Side-chain swaps in a minibinder for xylose isomerase

The target is xylose isomerase from Gammaproteobacteria: MITRRRFLEGSSLAALAAMSGVRSFAAGAGTGPLGLPIGVQLYTVRDVAAKDLAGTLAKLQAIGYREVETAGFYGKSGQEMRKILADHGMTAPSAHSSMGEIQKNMQKLVDDAAAVGAKYFVCAFPALPGNKPMSASIAKDITLDDWKWNAEQLNKLGEMAKKAGLQAGYHNHNMEFRKFDGVTAFDHLLKLTDPKLVTIELDLGWVVTAGLDPAKYIKQHADRISLLHVKDVRKDAVLAVDEIKAQTVEVGRGKIDWQSVFAACDPKHLKHYFVEQENFTGPTVDAVRASFEYLSTLKS

The starting binder is: SDEEEKAELIDKLEIVDKGFDYGPTVFRVARDADDALERLVELGVIPEELREEIREVFADYDKARSVVKRALRRLR

A model of the two together, with the target as the first chain:
Amino acid sequence: MITRRRFLEGSSLAALAAMSGVRSFAAGAGTGPLGLPIGVQLYTVRDVAAKDLAGTLAKLQAIGYREVETAGFYGKSGQEMRKILADHGMTAPSAHSSMGEIQKNMQKLVDDAAAVGAKYFVCAFPALPGNKPMSASIAKDITLDDWKWNAEQLNKLGEMAKKAGLQAGYHNHNMEFRKFDGVTAFDHLLKLTDPKLVTIELDLGWVVTAGLDPAKYIKQHADRISLLHVKDVRKDAVLAVDEIKAQTVEVGRGKIDWQSVFAACDPKHLKHYFVEQENFTGPTVDAVRASFEYLSTLKS
Amino acid sequence: SDEEEKAELIDKLEIVDKGFDYGPTVFRVARDADDALERLVELGVIPEELREEIREVFADYDKARSVVKRALRRLR
Repeated sequence: MITRRRFLEGSSLAALAAMSGVRSFAAGAGTGPLGLPIGVQLYTVRDVAAKDLAGTLAKLQAIGYREVETAGFYGKSGQEMRKILADHGMTAPSAHSSMGEIQKNMQKLVDDAAAVGAKYFVCAFPALPGNKPMSASIAKDITLDDWKWNAEQLNKLGEMAKKAGLQAGYHNHNMEFRKFDGVTAFDHLLKLTDPKLVTIELDLGWVVTAGLDPAKYIKQHADRISLLHVKDVRKDAVLAVDEIKAQTVEVGRGKIDWQSVFAACDPKHLKHYFVEQENFTGPTVDAVRASFEYLSTLKS
Repeated sequence: SDEEEKAELIDKLEIVDKGFDYGPTVFRVARDADDALERLVELGVIPEELREEIREVFADYDKARSVVKRALRRLR
């Protein structure tokens, strides 16, 4: 029998690696394009997470996910959420909220994002001034003045987030690409927000749903984009900017050229990306497994 | 079957109702409610006006949750 020392000296590292079979989970930590960890927006698996968060995190860990983006804490404090994530080898570099909640509880939400260990606090939906009720027709009804008001609130969020050591961000849907006198609401937001205070989480599924070329749009704004939502859409998706309706599939099974998307990113500015899916034909965990496996095959 | 699909949609609405308790993503749970209510209207098991109500109160916690709870009461 070869001794442990002679086994290691006799090129046993190659034999050990072959015996393990899944070296990427031990050394690569579930990395994908640009050499970054493949993350998931937890809302994607909300059906199982609502019933058993710990069991869901164990399944995501087994797939190879190591980073999540939160969309609420399932009744836990930020500290408790950080602990359960860490128990499954995970971090939460990003946390979602919306402008409506931010207007009511900005300091608390920023403190909660810091407590979960986030580096990014992302506003994923606009509000109306005075926190007026919104309808499902918001994509048609929101005015340019409402968008300008949201930009001002995002700068205020950016100042508070900075004091807590966080980077504020904005996550788009398709409605941000509706034009006001030839200029999209999103371009207004970019112009009216301080790039040091407010970064972008660009959702590629919604970009494509708005009828835009995702790789071209990324190249135009690469220095403003720190995060992506990796959201694919059906090949027959209906294009719109005036209704927010998801038409998603597993990453790699839709119409987005993900090689081109990641090639268009600026590796100095892009820090994280998260799988998100909103429509399912089977178990949500199987969908995020398929998306993870596809992203693991991409080269960058 | 329609009975199995109805049971699945009830379970989805119960997940949505719980979702109103757990986060700063109220717009996500309101959109999920709209999707489930759309399908329940197509099945003929709830009136169209309940779906119309959720669509008028997007991201208003109390009003949107009230619509979801009223839908669940009719289905149970």

All structures and outcomes here are model predictions, untested by experiment.

What happens when the binder's Y changes to P at position 22?

Prediction: The variant is far less likely to bind than the starting design, which stays the current lead. In the binder's first helix, Y22 rests against target Y74 and forms a backbone hydrogen bond with target F73. With proline, the model finds no reliable placement. Proline lacks an amide hydrogen and restricts the backbone, so it plausibly upsets that pairing.

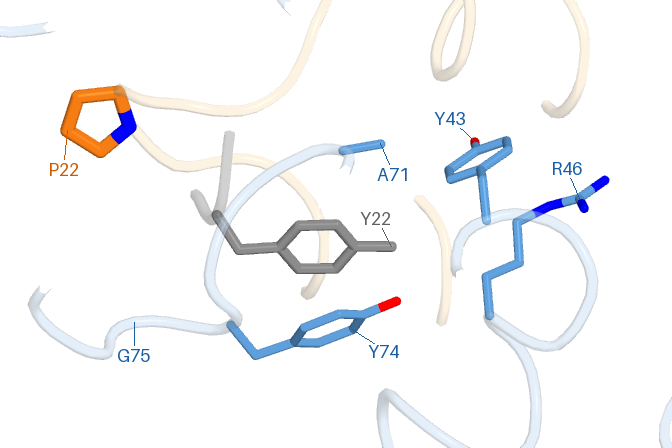
Y to P at position 22, overlaid on the earlier pose, with the old side chain gray, the new one orange, and target Y43, R46, A71, Y74 and G75 blue. Here and below, any dashes link polar atoms that lie close in one sampled model; the text goes by what most predictions agree on, which may be fewer bonds.

What about D to P at position 11 with E to D at position 56?

Prediction: Binding becomes much less likely, and neither swap is kept. Binder D11 forms a salt bridge with target K51, while binder E56 only grazes target M134 and S135. The variant's pose is uncertain. Losing the charge and putting proline into a helix seems the likelier cause, though the swaps are not separated.

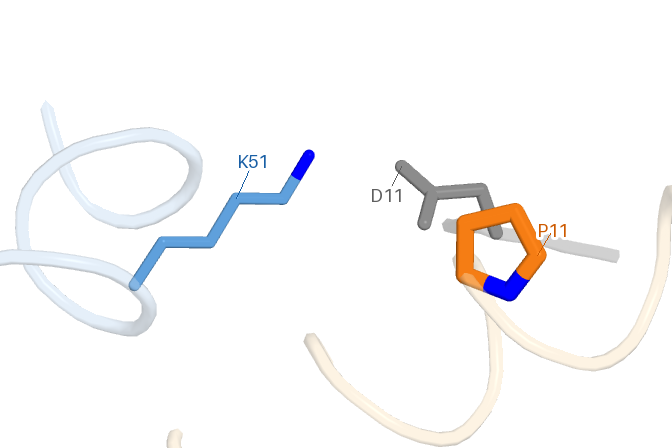
D to P at position 11, beside target K51.

How does the binder respond to P to A at position 24 and D to N at position 32?

Prediction: Its chances of binding fall sharply, so the current lead stands. Binder P24, in a loop, lies against target G72 and S97 and pairs its backbone with S98. Binder D32 hydrogen-bonds to target Y43 and forms a salt bridge with R46. The variant cannot be placed with confidence. Alanine may loosen the loop, and asparagine removes the negative charge; either could matter.

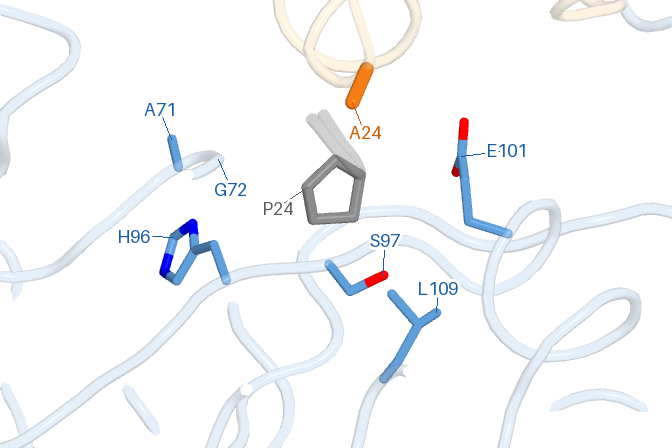
P to A at position 24, overlaid on the earlier pose, with target A71, G72, H96, S97, E101 and L109.

What follows from F to Y at position 27 and R to L at position 28?

Prediction: The model rates this variant far less likely to bind, and it is dropped. In the second helix, binder F27 nestles among target S98, A124, F125 and H173. Binder R28 hydrogen-bonds to target Y43 and H96 and pairs with the charge of E276. No dependable pose emerges after the swaps. Leucine cannot supply arginine's polar side-chain contacts, and tyrosine's hydroxyl may crowd its neighbors, but their separate costs are unknown.

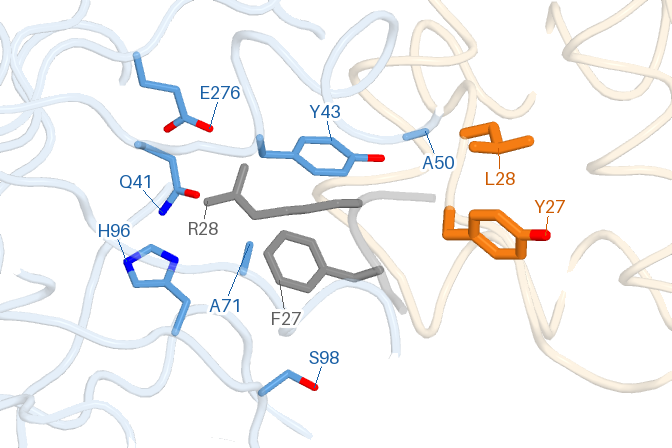
F to Y at position 27 and R to L at position 28, overlaid on the earlier pose, with target residues including Y43, H96, S98 and E276.

How do D to E at position 32 and Y to N at position 61 fare?

Prediction: Together they make binding less likely and are set aside. Binder E32 keeps the salt bridge to target R46 and leans on R46 and Y43, but the hydrogen bond to Y43 disappears. Binder N61 loses tyrosine's faint contact with target E101. The longer acid may fit less neatly, although position 61 could contribute too.

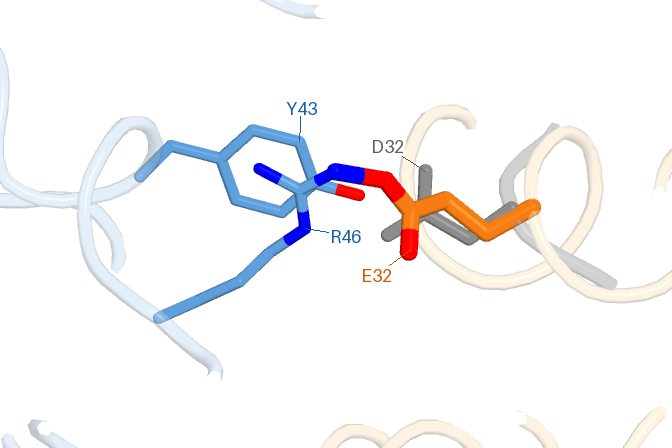
D to E at position 32, with target Y43 and R46.

What does Y to L at position 22 do?

Prediction: This variant is less likely to bind, so tyrosine stays. Binder L22 preserves the backbone bond to target F73 and the packing against Y74, and binder I15 gains contact with target K51. These contacts do not explain the decline, though a flat ring may suit target Y74 better than a branched chain.

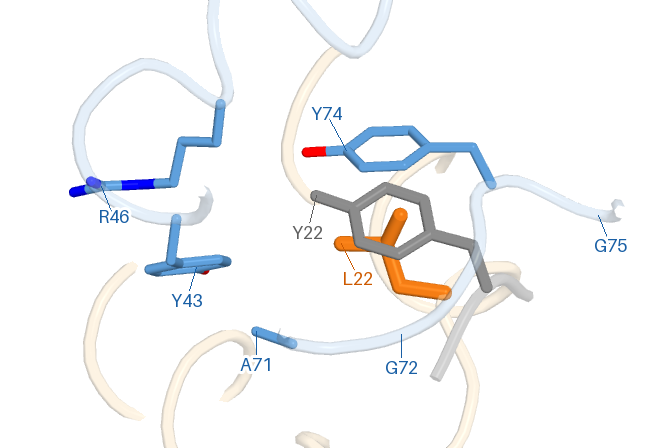
Y to L at position 22, with target Y43, R46, A71, G72, Y74 and G75.

And D to V at position 32?

Prediction: Binding is far less likely, and the current lead is unchanged. The model cannot settle on a pose. Valine's side chain can neither hydrogen-bond to target Y43 nor pair with R46 as aspartate does, and its branched shape is less suited to a helix. This lone swap suggests that a short acid matters here.

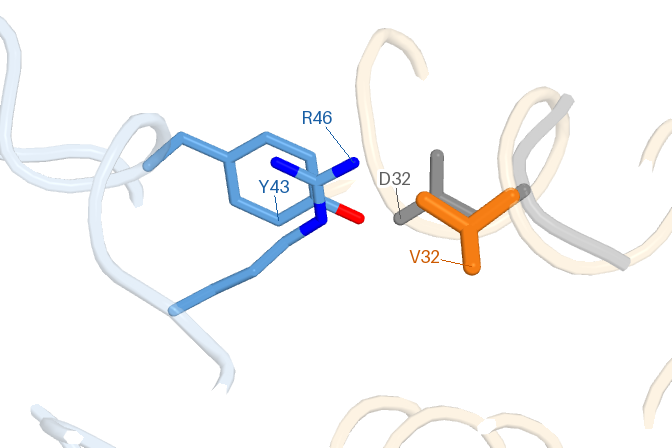
D to V at position 32, overlaid on the earlier pose, with target Y43 and R46.

What comes of Y to F at position 22 with T to I at position 25?

Prediction: The pair lowers the likelihood of binding and is not retained. Binder F22 keeps the contacts with target F73 and Y74 and adds A50. Binder I25 still meets target A71 but trades H96 for Y43. Farther away, binder E38 loses its salt bridge to target K245, and binder F58 its packing on target A136. The bulkier loop residue may shift the binder, but the missing tyrosine hydroxyl could also count.

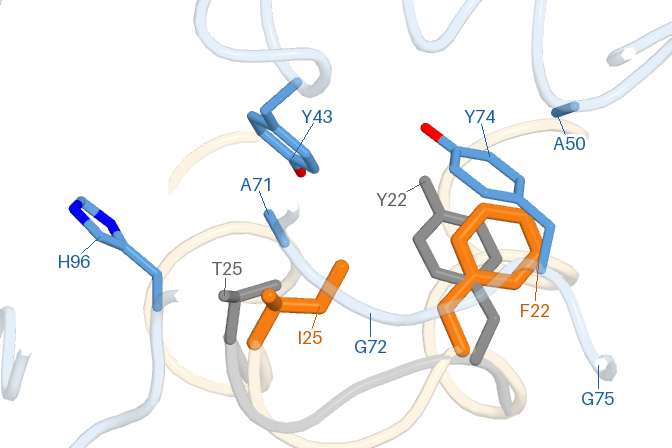
Y to F at position 22 and T to I at position 25, with target residues including Y43, A50, A71, Y74 and H96.

What if the swaps are G to Y at position 23 and E to W at position 38?

Prediction: The result is much less likely to bind, and both are discarded. Binder G23 sits in a loop, just brushing target G72, while binder E38 pairs with target K245. The variant has no trustworthy placement. Tyrosine may strain or crowd the loop, and tryptophan cannot form the salt bridge; neither can be singled out.

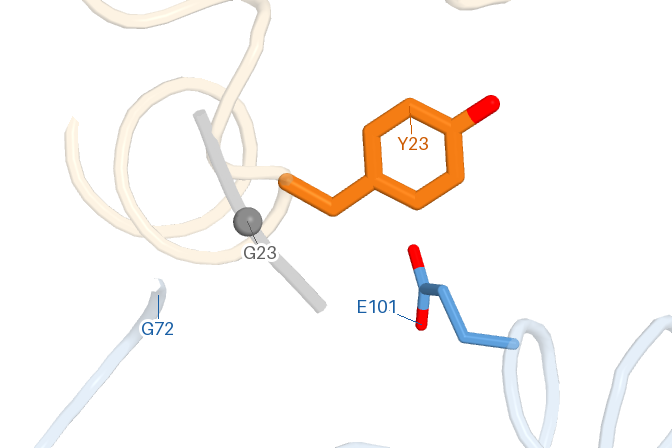
G to Y at position 23, overlaid on the earlier pose, with target G72 and E101.

How does Y to R at position 61 turn out?

Prediction: The variant is more likely to bind and becomes the current lead. This position in the binder's fourth helix makes only glancing contact with target E101 before and after, so the contacts alone do not explain the gain. Attraction between the positive arginine and the negative glutamate is a reasonable inference.

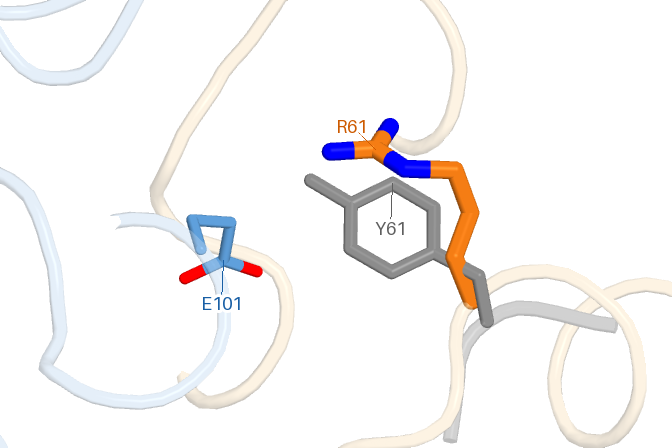
Y to R at position 61, beside target E101.

What is the effect of V to L at position 29 and A to G at position 59?

Prediction: Binding becomes more likely, and both swaps join R61 in the current lead. Binder V29 has a backbone hydrogen bond to target Y43, which L29 only skims. Binder G59, in a loop, lightly touches target K104 as well as the M134 that alanine brushes. Elsewhere, binder I15 gains packing on target R46, and binder Y22 a backbone bond with target Y74. Binder P24 gives up its contacts with target S97 and S98 and meets Y43. The benefit may come from this resettling, and neither swap alone can claim it.

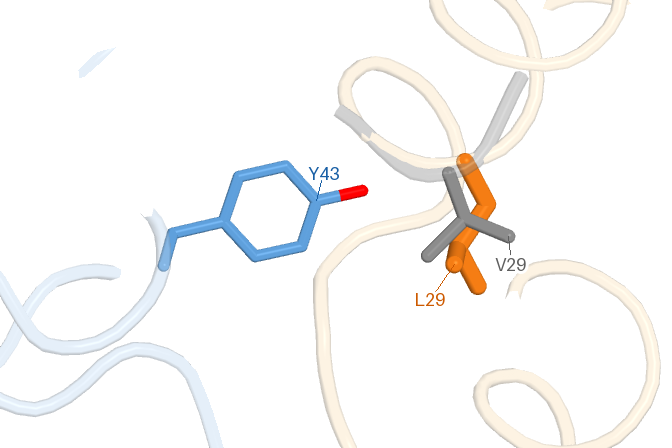
V to L at position 29, beside target Y43.

Where does F to N at position 58 leave the binder?

Prediction: It is less likely to bind than the current lead, which keeps phenylalanine. Binder F58 lies along target M134, S135 and A136, pairing backbones with M134. Asparagine instead hydrogen-bonds to the backbone of target N131 and M134 and touches P133. These polar contacts apparently do not make up for the ring's broad packing.

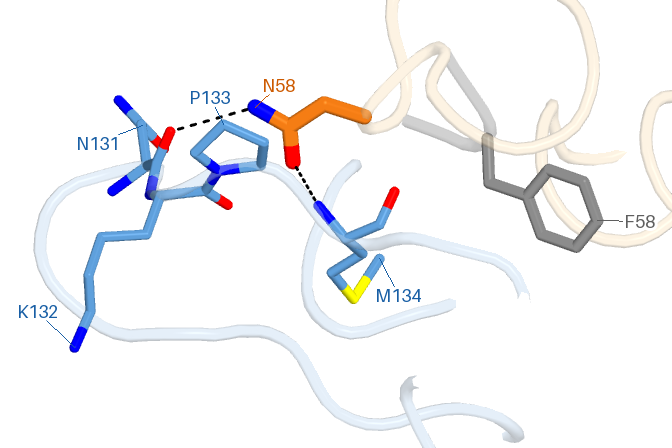
F to N at position 58, with the old binder overlaid on the new pose near target N131, K132, P133 and M134.

What about V to D at position 26 with R to M at position 31?

Prediction: The likelihood of binding drops, and neither swap carries forward. Binder V26 hardly reaches target E101, whereas D26 hydrogen-bonds to target S98 but presses a like charge against E101. Binder M31 exchanges arginine's salt bridge with target E278 for nonpolar contact with F125 and I244. Binder Y22 also loses its backbone bond to target Y74, and binder T25 its packing on target S98. Both swaps plausibly worsen the charge match.

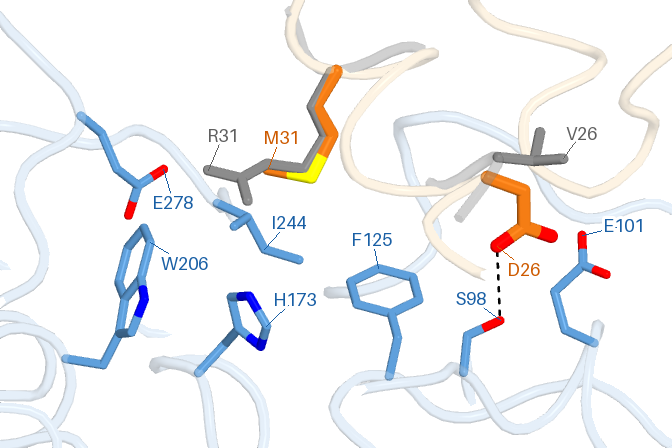
V to D at position 26 and R to M at position 31, with target residues including S98, E101, F125, I244 and E278.

What do R to L at position 55 and V to I at position 57 bring?

Prediction: The model finds binding less likely, so the current lead holds. Binder L55, in the third helix, retains the backbone bond and packing with target A136. Binder I57, like valine, scarcely meets target M134, and binder F58 gains contact with target F125. The contacts leave this decline unexplained.

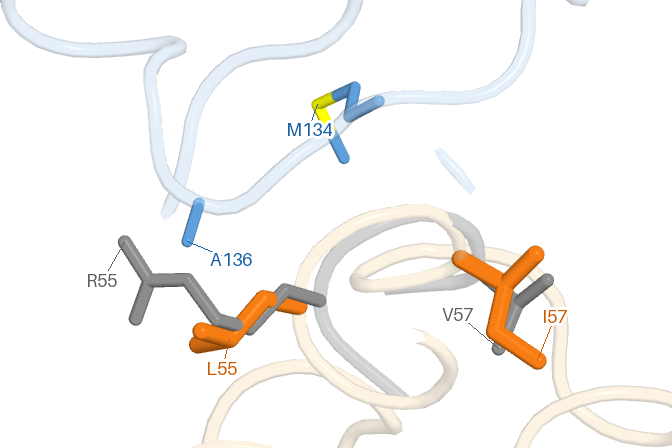
R to L at position 55 and V to I at position 57, with target M134 and A136.

The best design overall carries V to L at position 29, A to G at position 59 and Y to R at position 61. By the model, it is far more likely to bind than the start, and its confidently predicted interface includes a salt bridge from binder R61 to target E101.

Its sequence is: SDEEEKAELIDKLEIVDKGFDYGPTVFRLARDADDALERLVELGVIPEELREEIREVFGDRDKARSVVKRALRRLR

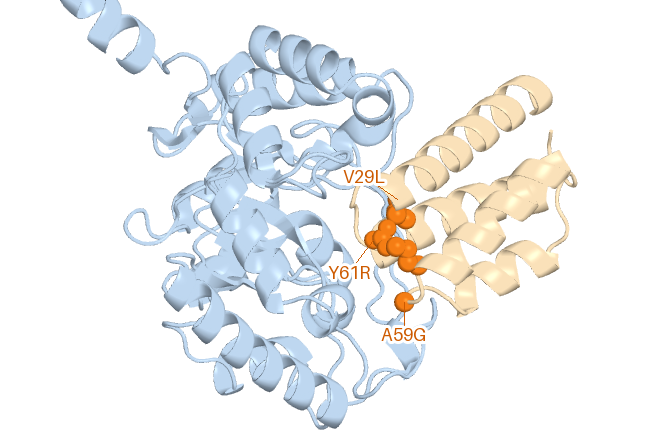
The whole final complex, with the target pale blue, the binder pale orange and the side chains that differ from the start as orange spheres.

What does this target want from a binder?

The predictions favor aromatic packing: binder Y22 against target Y74, binder F27 by target F125 and H173, and binder F58 along target M134 to A136. They also favor matched charges, with a short acid at binder position 32 for target Y43 and R46, arginines at 28, 31 and 61 facing target E276, E278 and E101, and acids at 11 and 38 facing target K51 and K245. Single swaps support the choices at 22, 32, 58 and 61; the rest rely on contacts and paired swaps, as does keeping binder L29, G59, R55 and the loop from 23 to 25. The predictions argue against proline in the first helix, an acid beside target E101, and trading salt bridges for nonpolar bulk.